# Side-chain swaps in a minibinder against a Burkholderiales HAD family hydrolase

Target hydrolase (possibly a single domain): MITDHLPAPRAILFDLDGTLADTAPDLAAAINLLRARAGLAPTPYDILRPTASAGARGMIGASYGVQPGESGYEALKDGFLNNYEAALAVESRLFDGIPAMLEGLSALGLAWGVVTNKAARFTDPLVGQIGLGGAGCVISGDTMPHPKPH

Starting binder: MELIVDITDDGSIRIYLPDDNLYLEILPDGELKIYSEDGDDDPTIEIEDGNVYIYDSDGELVILIVNFKRYQ

In the starting model, the binder's seventh strand paired with the target's backbone, V62, L64 and V66 hydrogen-bonding along target R10 to D15. Binder L3, V5, I7 and I13 covered a neighbouring, largely nonpolar surface formed by target A111, G136, C137, I139 and T143. Binder D20 and K69 made salt bridges with target R10 and D15, respectively.

All structures and outcomes were computed from predicted complexes, and none was measured. Each mutant was built on, and compared with, the current lead, initially the starting binder.

## G11A and Y53M

Predicted binding for G11A/Y53M was far weaker than for the current lead. In the binder's sixth strand, M53 lay against target L6 as the tyrosine had, while A11 in the second strand lost glycine's marginal contact with target P145. The binder shifted, and its L3 left target A111 and G136. Either the added methyl or the missing ring may have disturbed the fit.

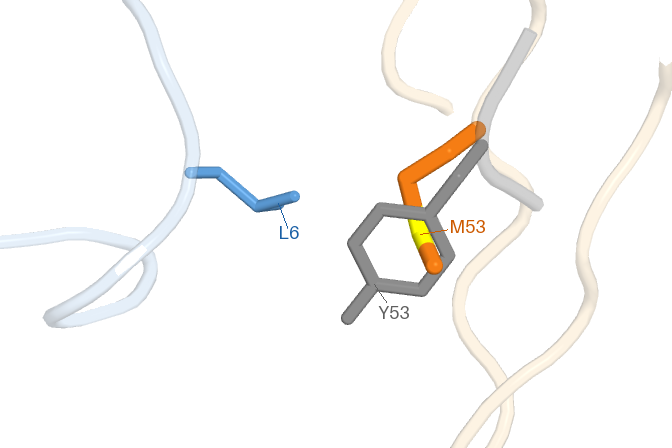
Y53M beside target L6, with the old side chain gray, the new one orange and target residues blue. Here and below, any dashes link polar atoms that lie close in one sampled model; the text counts only contacts that most of the models share.

## L61F and F68Y

With L61F/F68Y, binding was expected to increase relative to the current lead. In the loop before the binder's pairing strand, F61 kept leucine's contacts with target L6 and P9 and also reached T3. Binder Y68 only grazed target V115, against which phenylalanine had packed, and binder V5 and L64 lost target C137 and P9, respectively. The broader ring at 61 plausibly covered this mostly nonpolar loop better, although neither swap was tested alone. Both were carried forward.

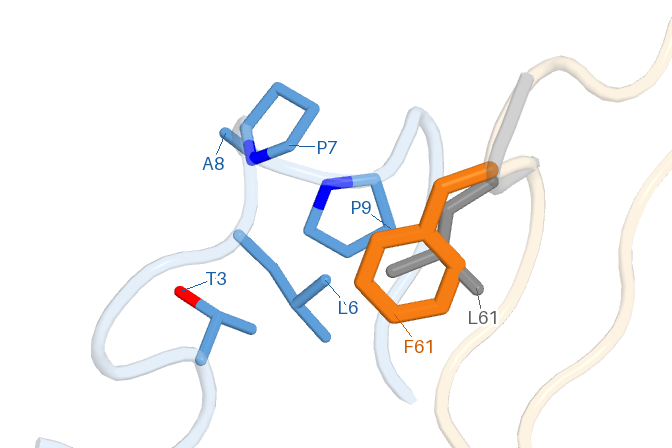
L61F with target T3, L6, P7, A8 and P9.

## E46I and R70Y

The E46I/R70Y mutant looked like a much worse binder than the current lead in the prediction. Binder position 46, in the fifth strand, had no stable target contact before or after. In the binder's tail, R70 had hydrogen-bonded to the backbone of target S140; Y70 instead lay against target T19 and F95 and made a backbone hydrogen bond with G18. These new contacts came with a shifted pose that took binder M1 and L3 off target A111.

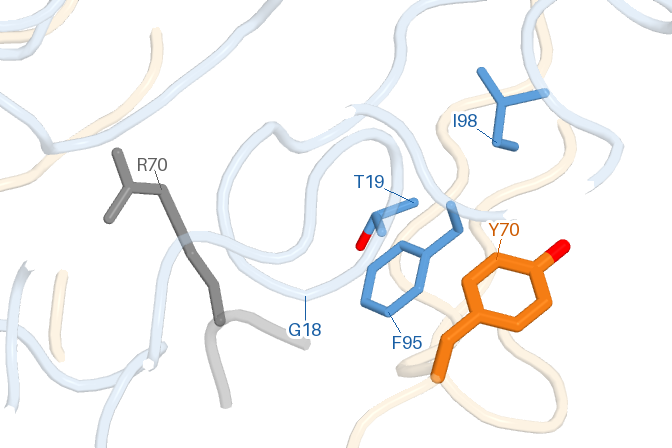
R70Y with target G18, T19, F95 and I98, the old binder laid onto the new pose.

## R70Y and Y71F

R70Y/Y71F likely made the binder much looser than the current lead, as modelled. Here Y70 gave up arginine's bond to target S140 and merely brushed target N117, while neither aromatic residue at binder position 71 held the target. The binder moved, separating its I7 from target T143 and its P18 from target A111. The tyrosine at 70 apparently found no packing to offset these losses.

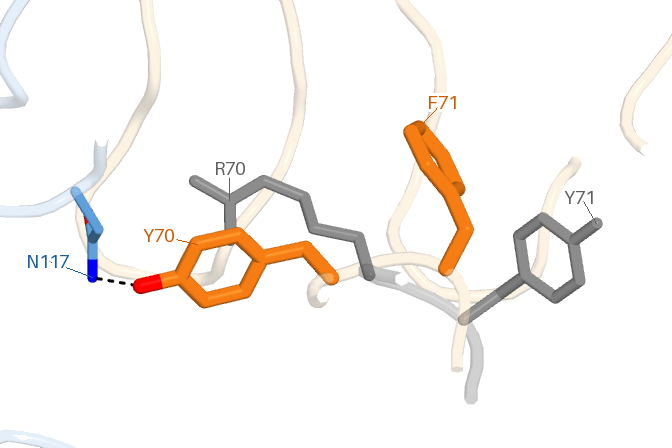
R70Y and Y71F near target N117, the old binder laid onto the new pose.

## L3H and D9N

For L3H/D9N, the predicted effect was a severe impairment. Binder L3 had packed against target A111, G136 and C137 and shared a backbone hydrogen bond with G136, whereas loop residue D9 had no lasting contact. The mutant could not be placed reliably. A polar imidazole may suit this nonpolar patch poorly, but D9N could also have contributed.

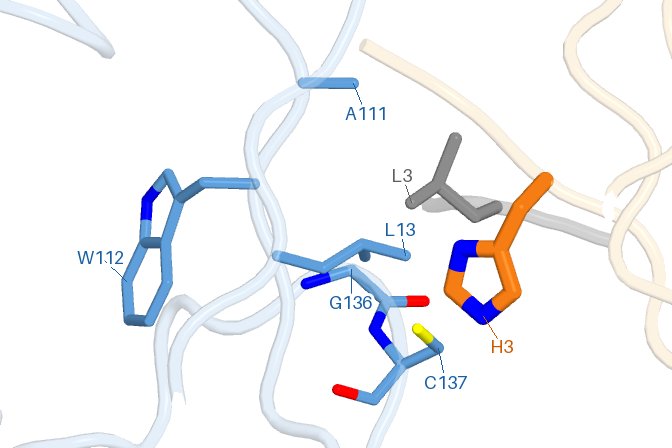
L3H laid onto the earlier pose, near target A111, G136 and C137.

## I15M and D20E

Computed binding strength for I15M/D20E fell far below that of the current lead. Binder I15, in the second strand, had lightly touched target L13 and I139, and loop residue D20 had paired with target R10. Neither replacement kept a stable contact, and the binder shifted, releasing target A111 from its M1 and L3. Conserving the negative charge did not preserve the salt bridge.

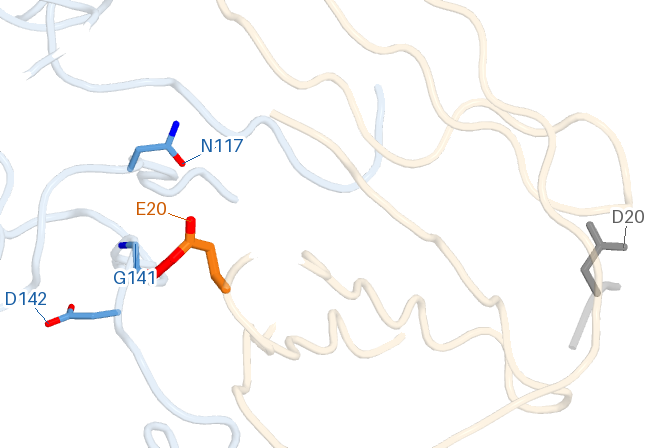
D20E with target N117, G141 and D142, the old binder laid onto the new pose.

## I7F and I26V

With I7F/I26V, binding was expected to drop sharply. Binder I7, in the first strand, had rested on target T143 and M144, and I26, in the third, had skimmed target V115. No dependable pose emerged. The ring may have crowded the surface, or the shorter valine may have loosened the binder's own packing.

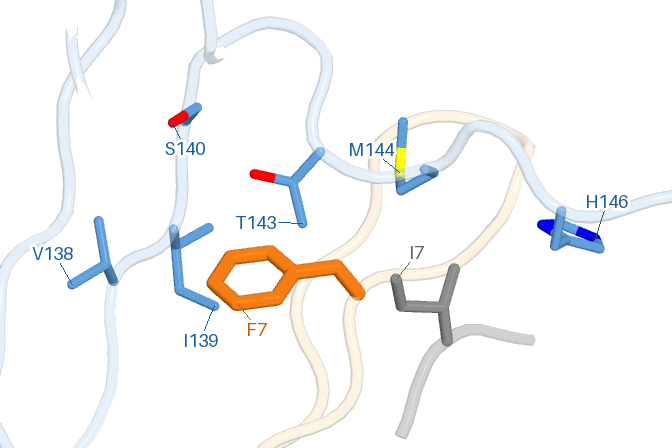
I7F laid onto the earlier pose, near target I139, T143 and M144.

## D56E and V66A

D56E/V66A was modelled as a far poorer binder than the current lead. Binder V66 had hydrogen-bonded through its backbone to target L13 and D15 while packing against F14 and T19; loop residue D56 had only grazed target R10. The mutant's placement was uncertain. Alanine offers less nonpolar surface and favors strands less than valine, which could have weakened the pairing.

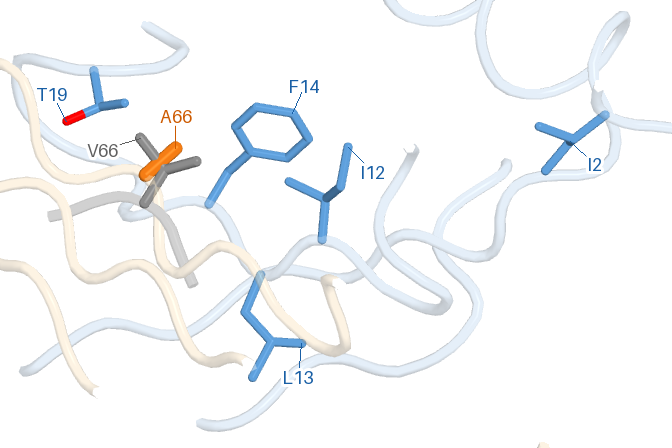
V66A with target I2, I12, L13, F14 and T19.

## V66M and R70E

V66M/R70E was predicted to loosen binding greatly. Methionine replaced the binder's compact, branched valine beside target F14, and glutamate replaced the arginine that had donated a hydrogen bond to target S140. With no trustworthy pose, the new contacts were unknown. A poorer strand fit or repulsion from target D15 and D17 was possible.

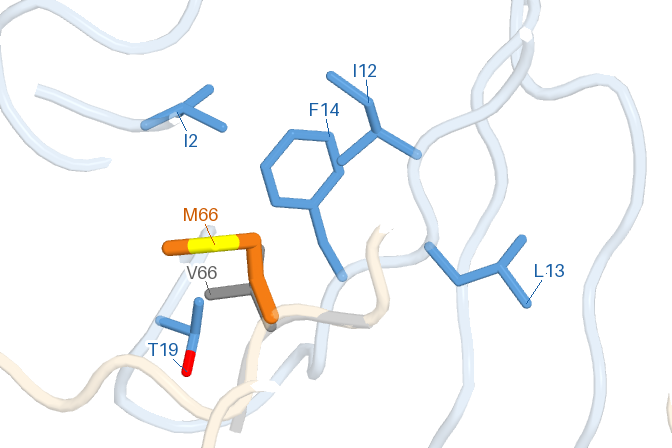
V66M with target I2, I12, L13, F14 and T19.

## D20E and R70T

The computed verdict on D20E/R70T was a large impairment. The swaps altered the binder's salt-bridge partner for target R10 and shortened the side chain that had reached target S140. No reliable complex was obtained, and because D20E had already appeared in another much weaker prediction, the loss could not be assigned to threonine.

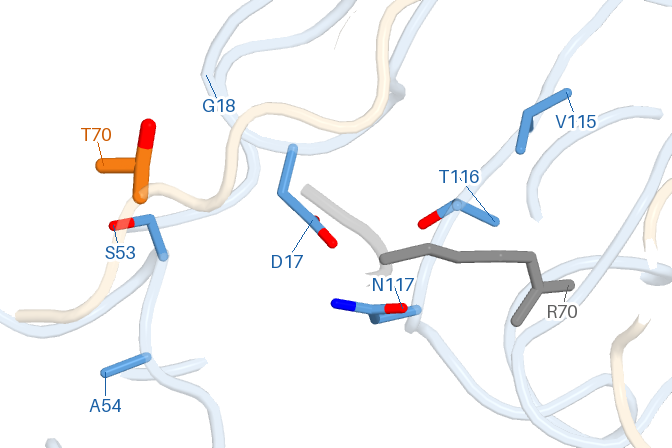
R70T laid onto the earlier pose, near target D17, V115, T116 and N117.

## E2N and V66E

Predicted binding for E2N/V66E was much lower than for the current lead. The binder adopted a different pose: E66 made backbone bonds with target R10 and A11 instead of L13 and D15, and residue 2 moved from the edge of target G136 to F95. A carboxylate was probably ill suited to valine's place against target F14, and the strand paired in another register.

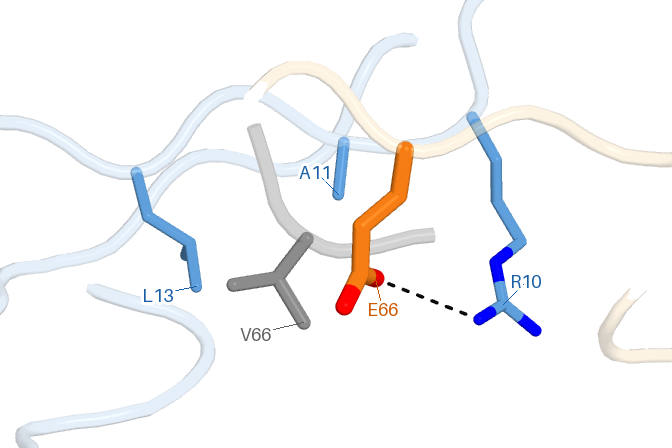
V66E with target R10, A11 and L13, the old binder laid onto the new pose.

## L17I and K69Y

With L17I/K69Y, a steep decrease in binding was expected. Binder loop residue L17 had scarcely touched target A11, but K69 had formed a salt bridge with target D15 and hydrogen bonds with D17 and N117. The mutant had no convincing pose. Tyrosine cannot supply the positive charge that this acidic site probably favors.

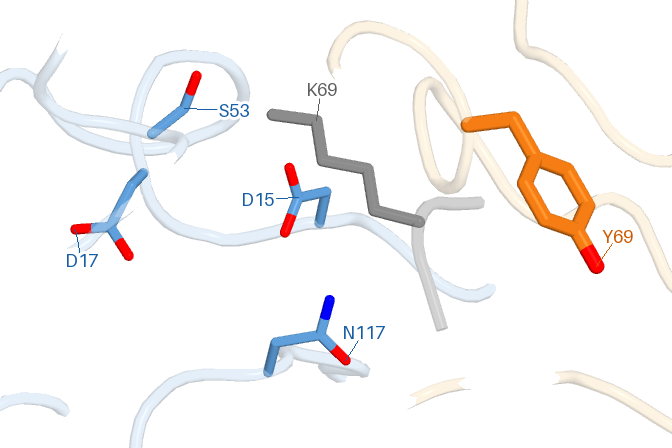
K69Y with target D15, D17, S53 and N117.

## L3R and R70M

In the prediction, L3R/R70M looked much worse than the current lead and could not be positioned with confidence. Arginine brought a charge to the binder residue that had covered target A111 and C137, and methionine removed the side-chain donor for target S140. As with histidine, a polar residue at binder position 3 accompanied a large loss, again alongside another swap.

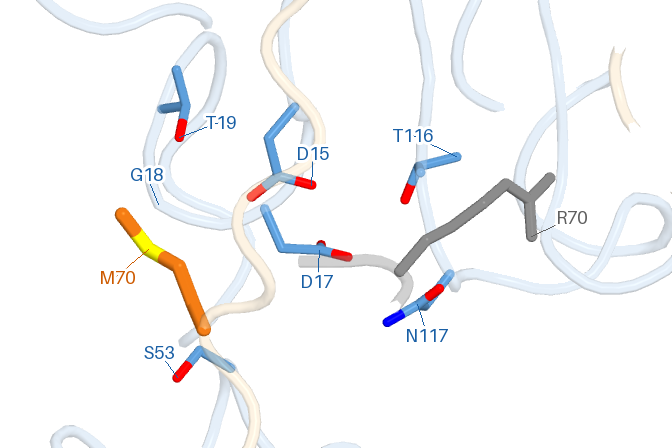
R70M laid onto the earlier pose, near target D15, D17, T116 and N117.

## K69S and R70T

K69S/R70T likely produced a far looser binder, by the computed comparison. Neither short hydroxyl side chain held the target, so the binder's tail lost its links to target D15, D17, N117 and S140. The pose shifted, and binder L3 left target A111 and G136. The tail may thus have helped to position the whole binder.

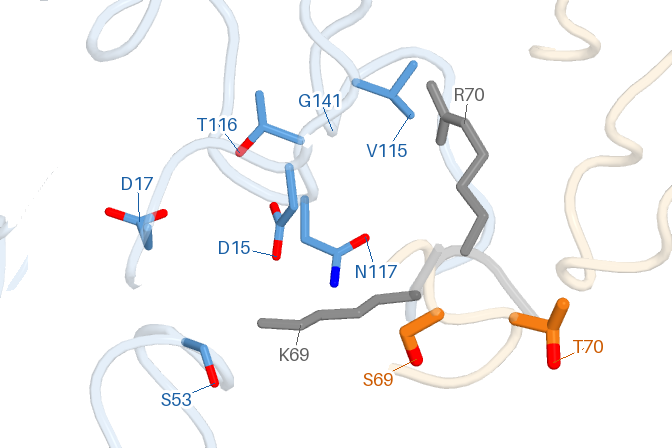
K69S and R70T with target D15, D17, V115, T116 and N117.

## I34L and R70Y

For I34L/R70Y, the predicted effect was an improvement. Binder Y70 retained a hydrogen bond to the backbone of target S140 and added packing against V115, T116, I139 and S140, although binder K69 lost its bond to target D17. Position 34, in the binder's fourth strand, had no stable target contact with either residue. Tyrosine's ring and hydroxyl suited this mixed surface, but R70Y had fared far worse with E46I or Y71F. Either those partners were harmful or L34 helped to seat the ring. Both swaps were carried forward.

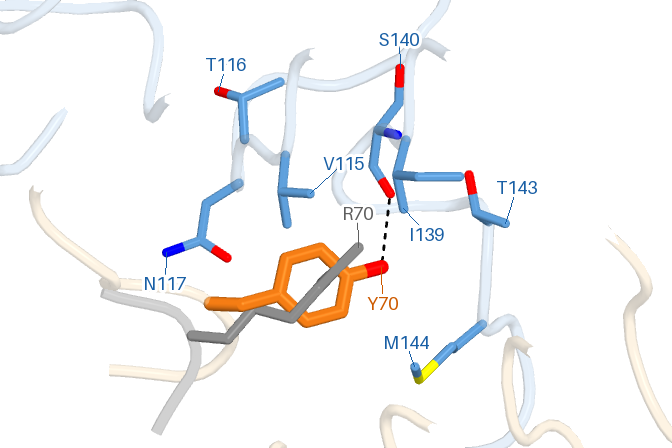
R70Y with target V115, T116, I139 and S140.

## N21D and I63V

Predicted binding for N21D/I63V was about level with the current lead, which was retained. Binder loop residue 21, previously without a stable contact, took over the salt bridge to target R10 from D20. In the pairing strand, V63 grazed target P9 and A11 as isoleucine had. The salt bridge was relocated rather than supplemented, which may explain the even result.

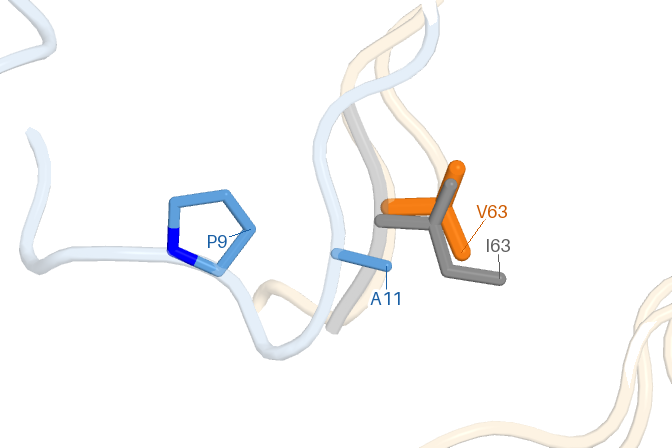
I63V with target P9 and A11.

## F61I and N67H

With F61I/N67H, binding was expected to decrease greatly. Binder I61 touched target P7 and P9 but lost phenylalanine's contacts with T3 and L6. Just beyond the pairing strand, H67 hydrogen-bonded to target D15, whereas asparagine had bonded to and packed against T19. The pose shifted, possibly because both ends of the strand had changed their hold.

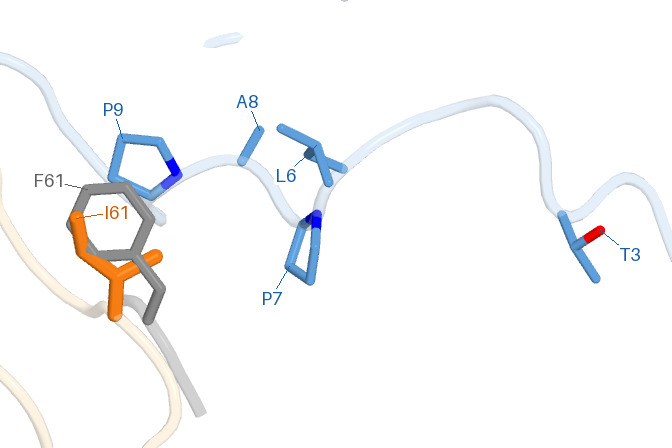
F61I with target T3, L6, P7, A8 and P9.

## D6E and K33E

D6E/K33E was modelled as a much worse binder than the current lead. Neither position, in the binder's first and fourth strands, had a stable target contact before or after, yet the pose shifted and binder L3 left target A111 and G136. Direct contacts did not explain this; the charge reversal may have acted within the binder.

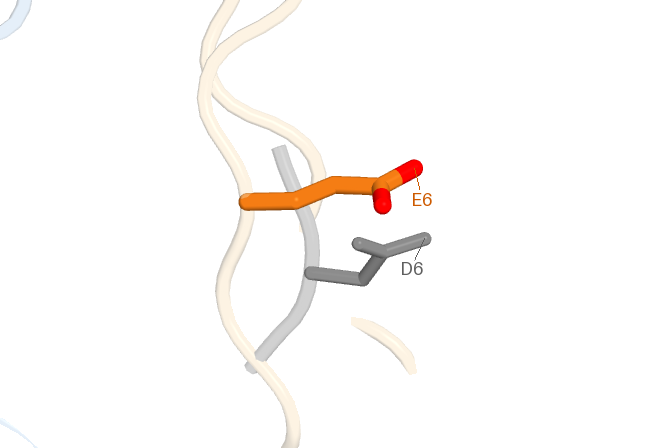
D6E, with no target residue close enough to be drawn.

## K33E and I47Y

K33E/I47Y was predicted to make the binder far looser. Neither residue 33 nor residue 47, in the binder's fifth strand, held the target in either form, and the only noted loss was between binder P18 and target A111. The contacts did not account for so large an effect, though the recurrence of K33E made it a suspect.

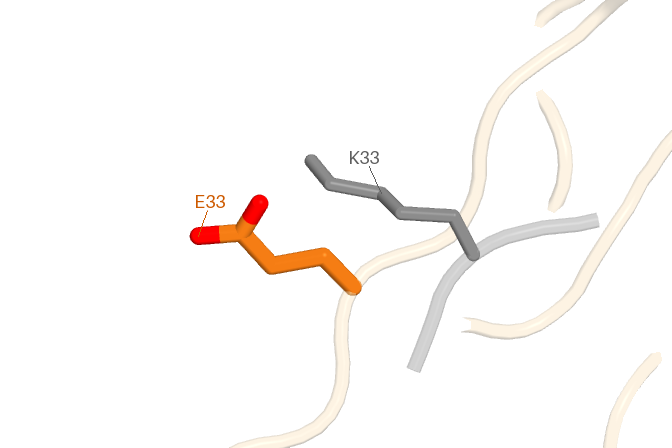
K33E, with no target residue near enough to be shown.

## The best design and what the target favors

The best design carried I34L, L61F, F68Y and R70Y. It was predicted to bind far better than the starting binder, with a confidently modelled interface.

Final binder: MELIVDITDDGSIRIYLPDDNLYLEILPDGELKLYSEDGDDDPTIEIEDGNVYIYDSDGEFVILIVNYKYYQ

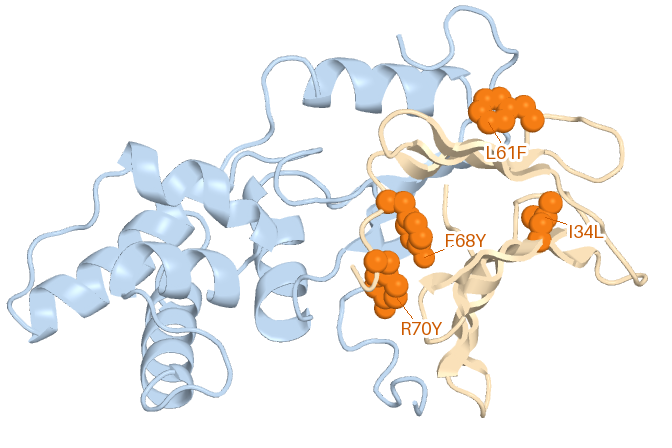
The final complex, with the target pale blue, the binder pale orange and side chains that differ from the start as orange spheres.

The predictions favor a binder strand paired with target R10 to D15 through V62, L64 and V66, with compact, nonpolar valine at 66. They favor aliphatic residues at binder positions 3, 5, 7 and 13 over the target surface formed by A111, C137, I139 and T143. Phenylalanine at binder 61 appears to suit target T3, L6 and P9, and tyrosine at 70, alongside L34, the surface from V115 to S140. The preferred polar partners are binder K69 for target D15, N67 for target T19, and an aspartate at 20 or 21 for target R10.

The predictions argue against polar residues at binder position 3, alanine, methionine or glutamate at 66, glutamate at 20, and loss of the charge at 69. Positions without target contacts, such as binder K33, should not be assumed free to vary. Because swaps came in pairs, each single-position preference remains an inference.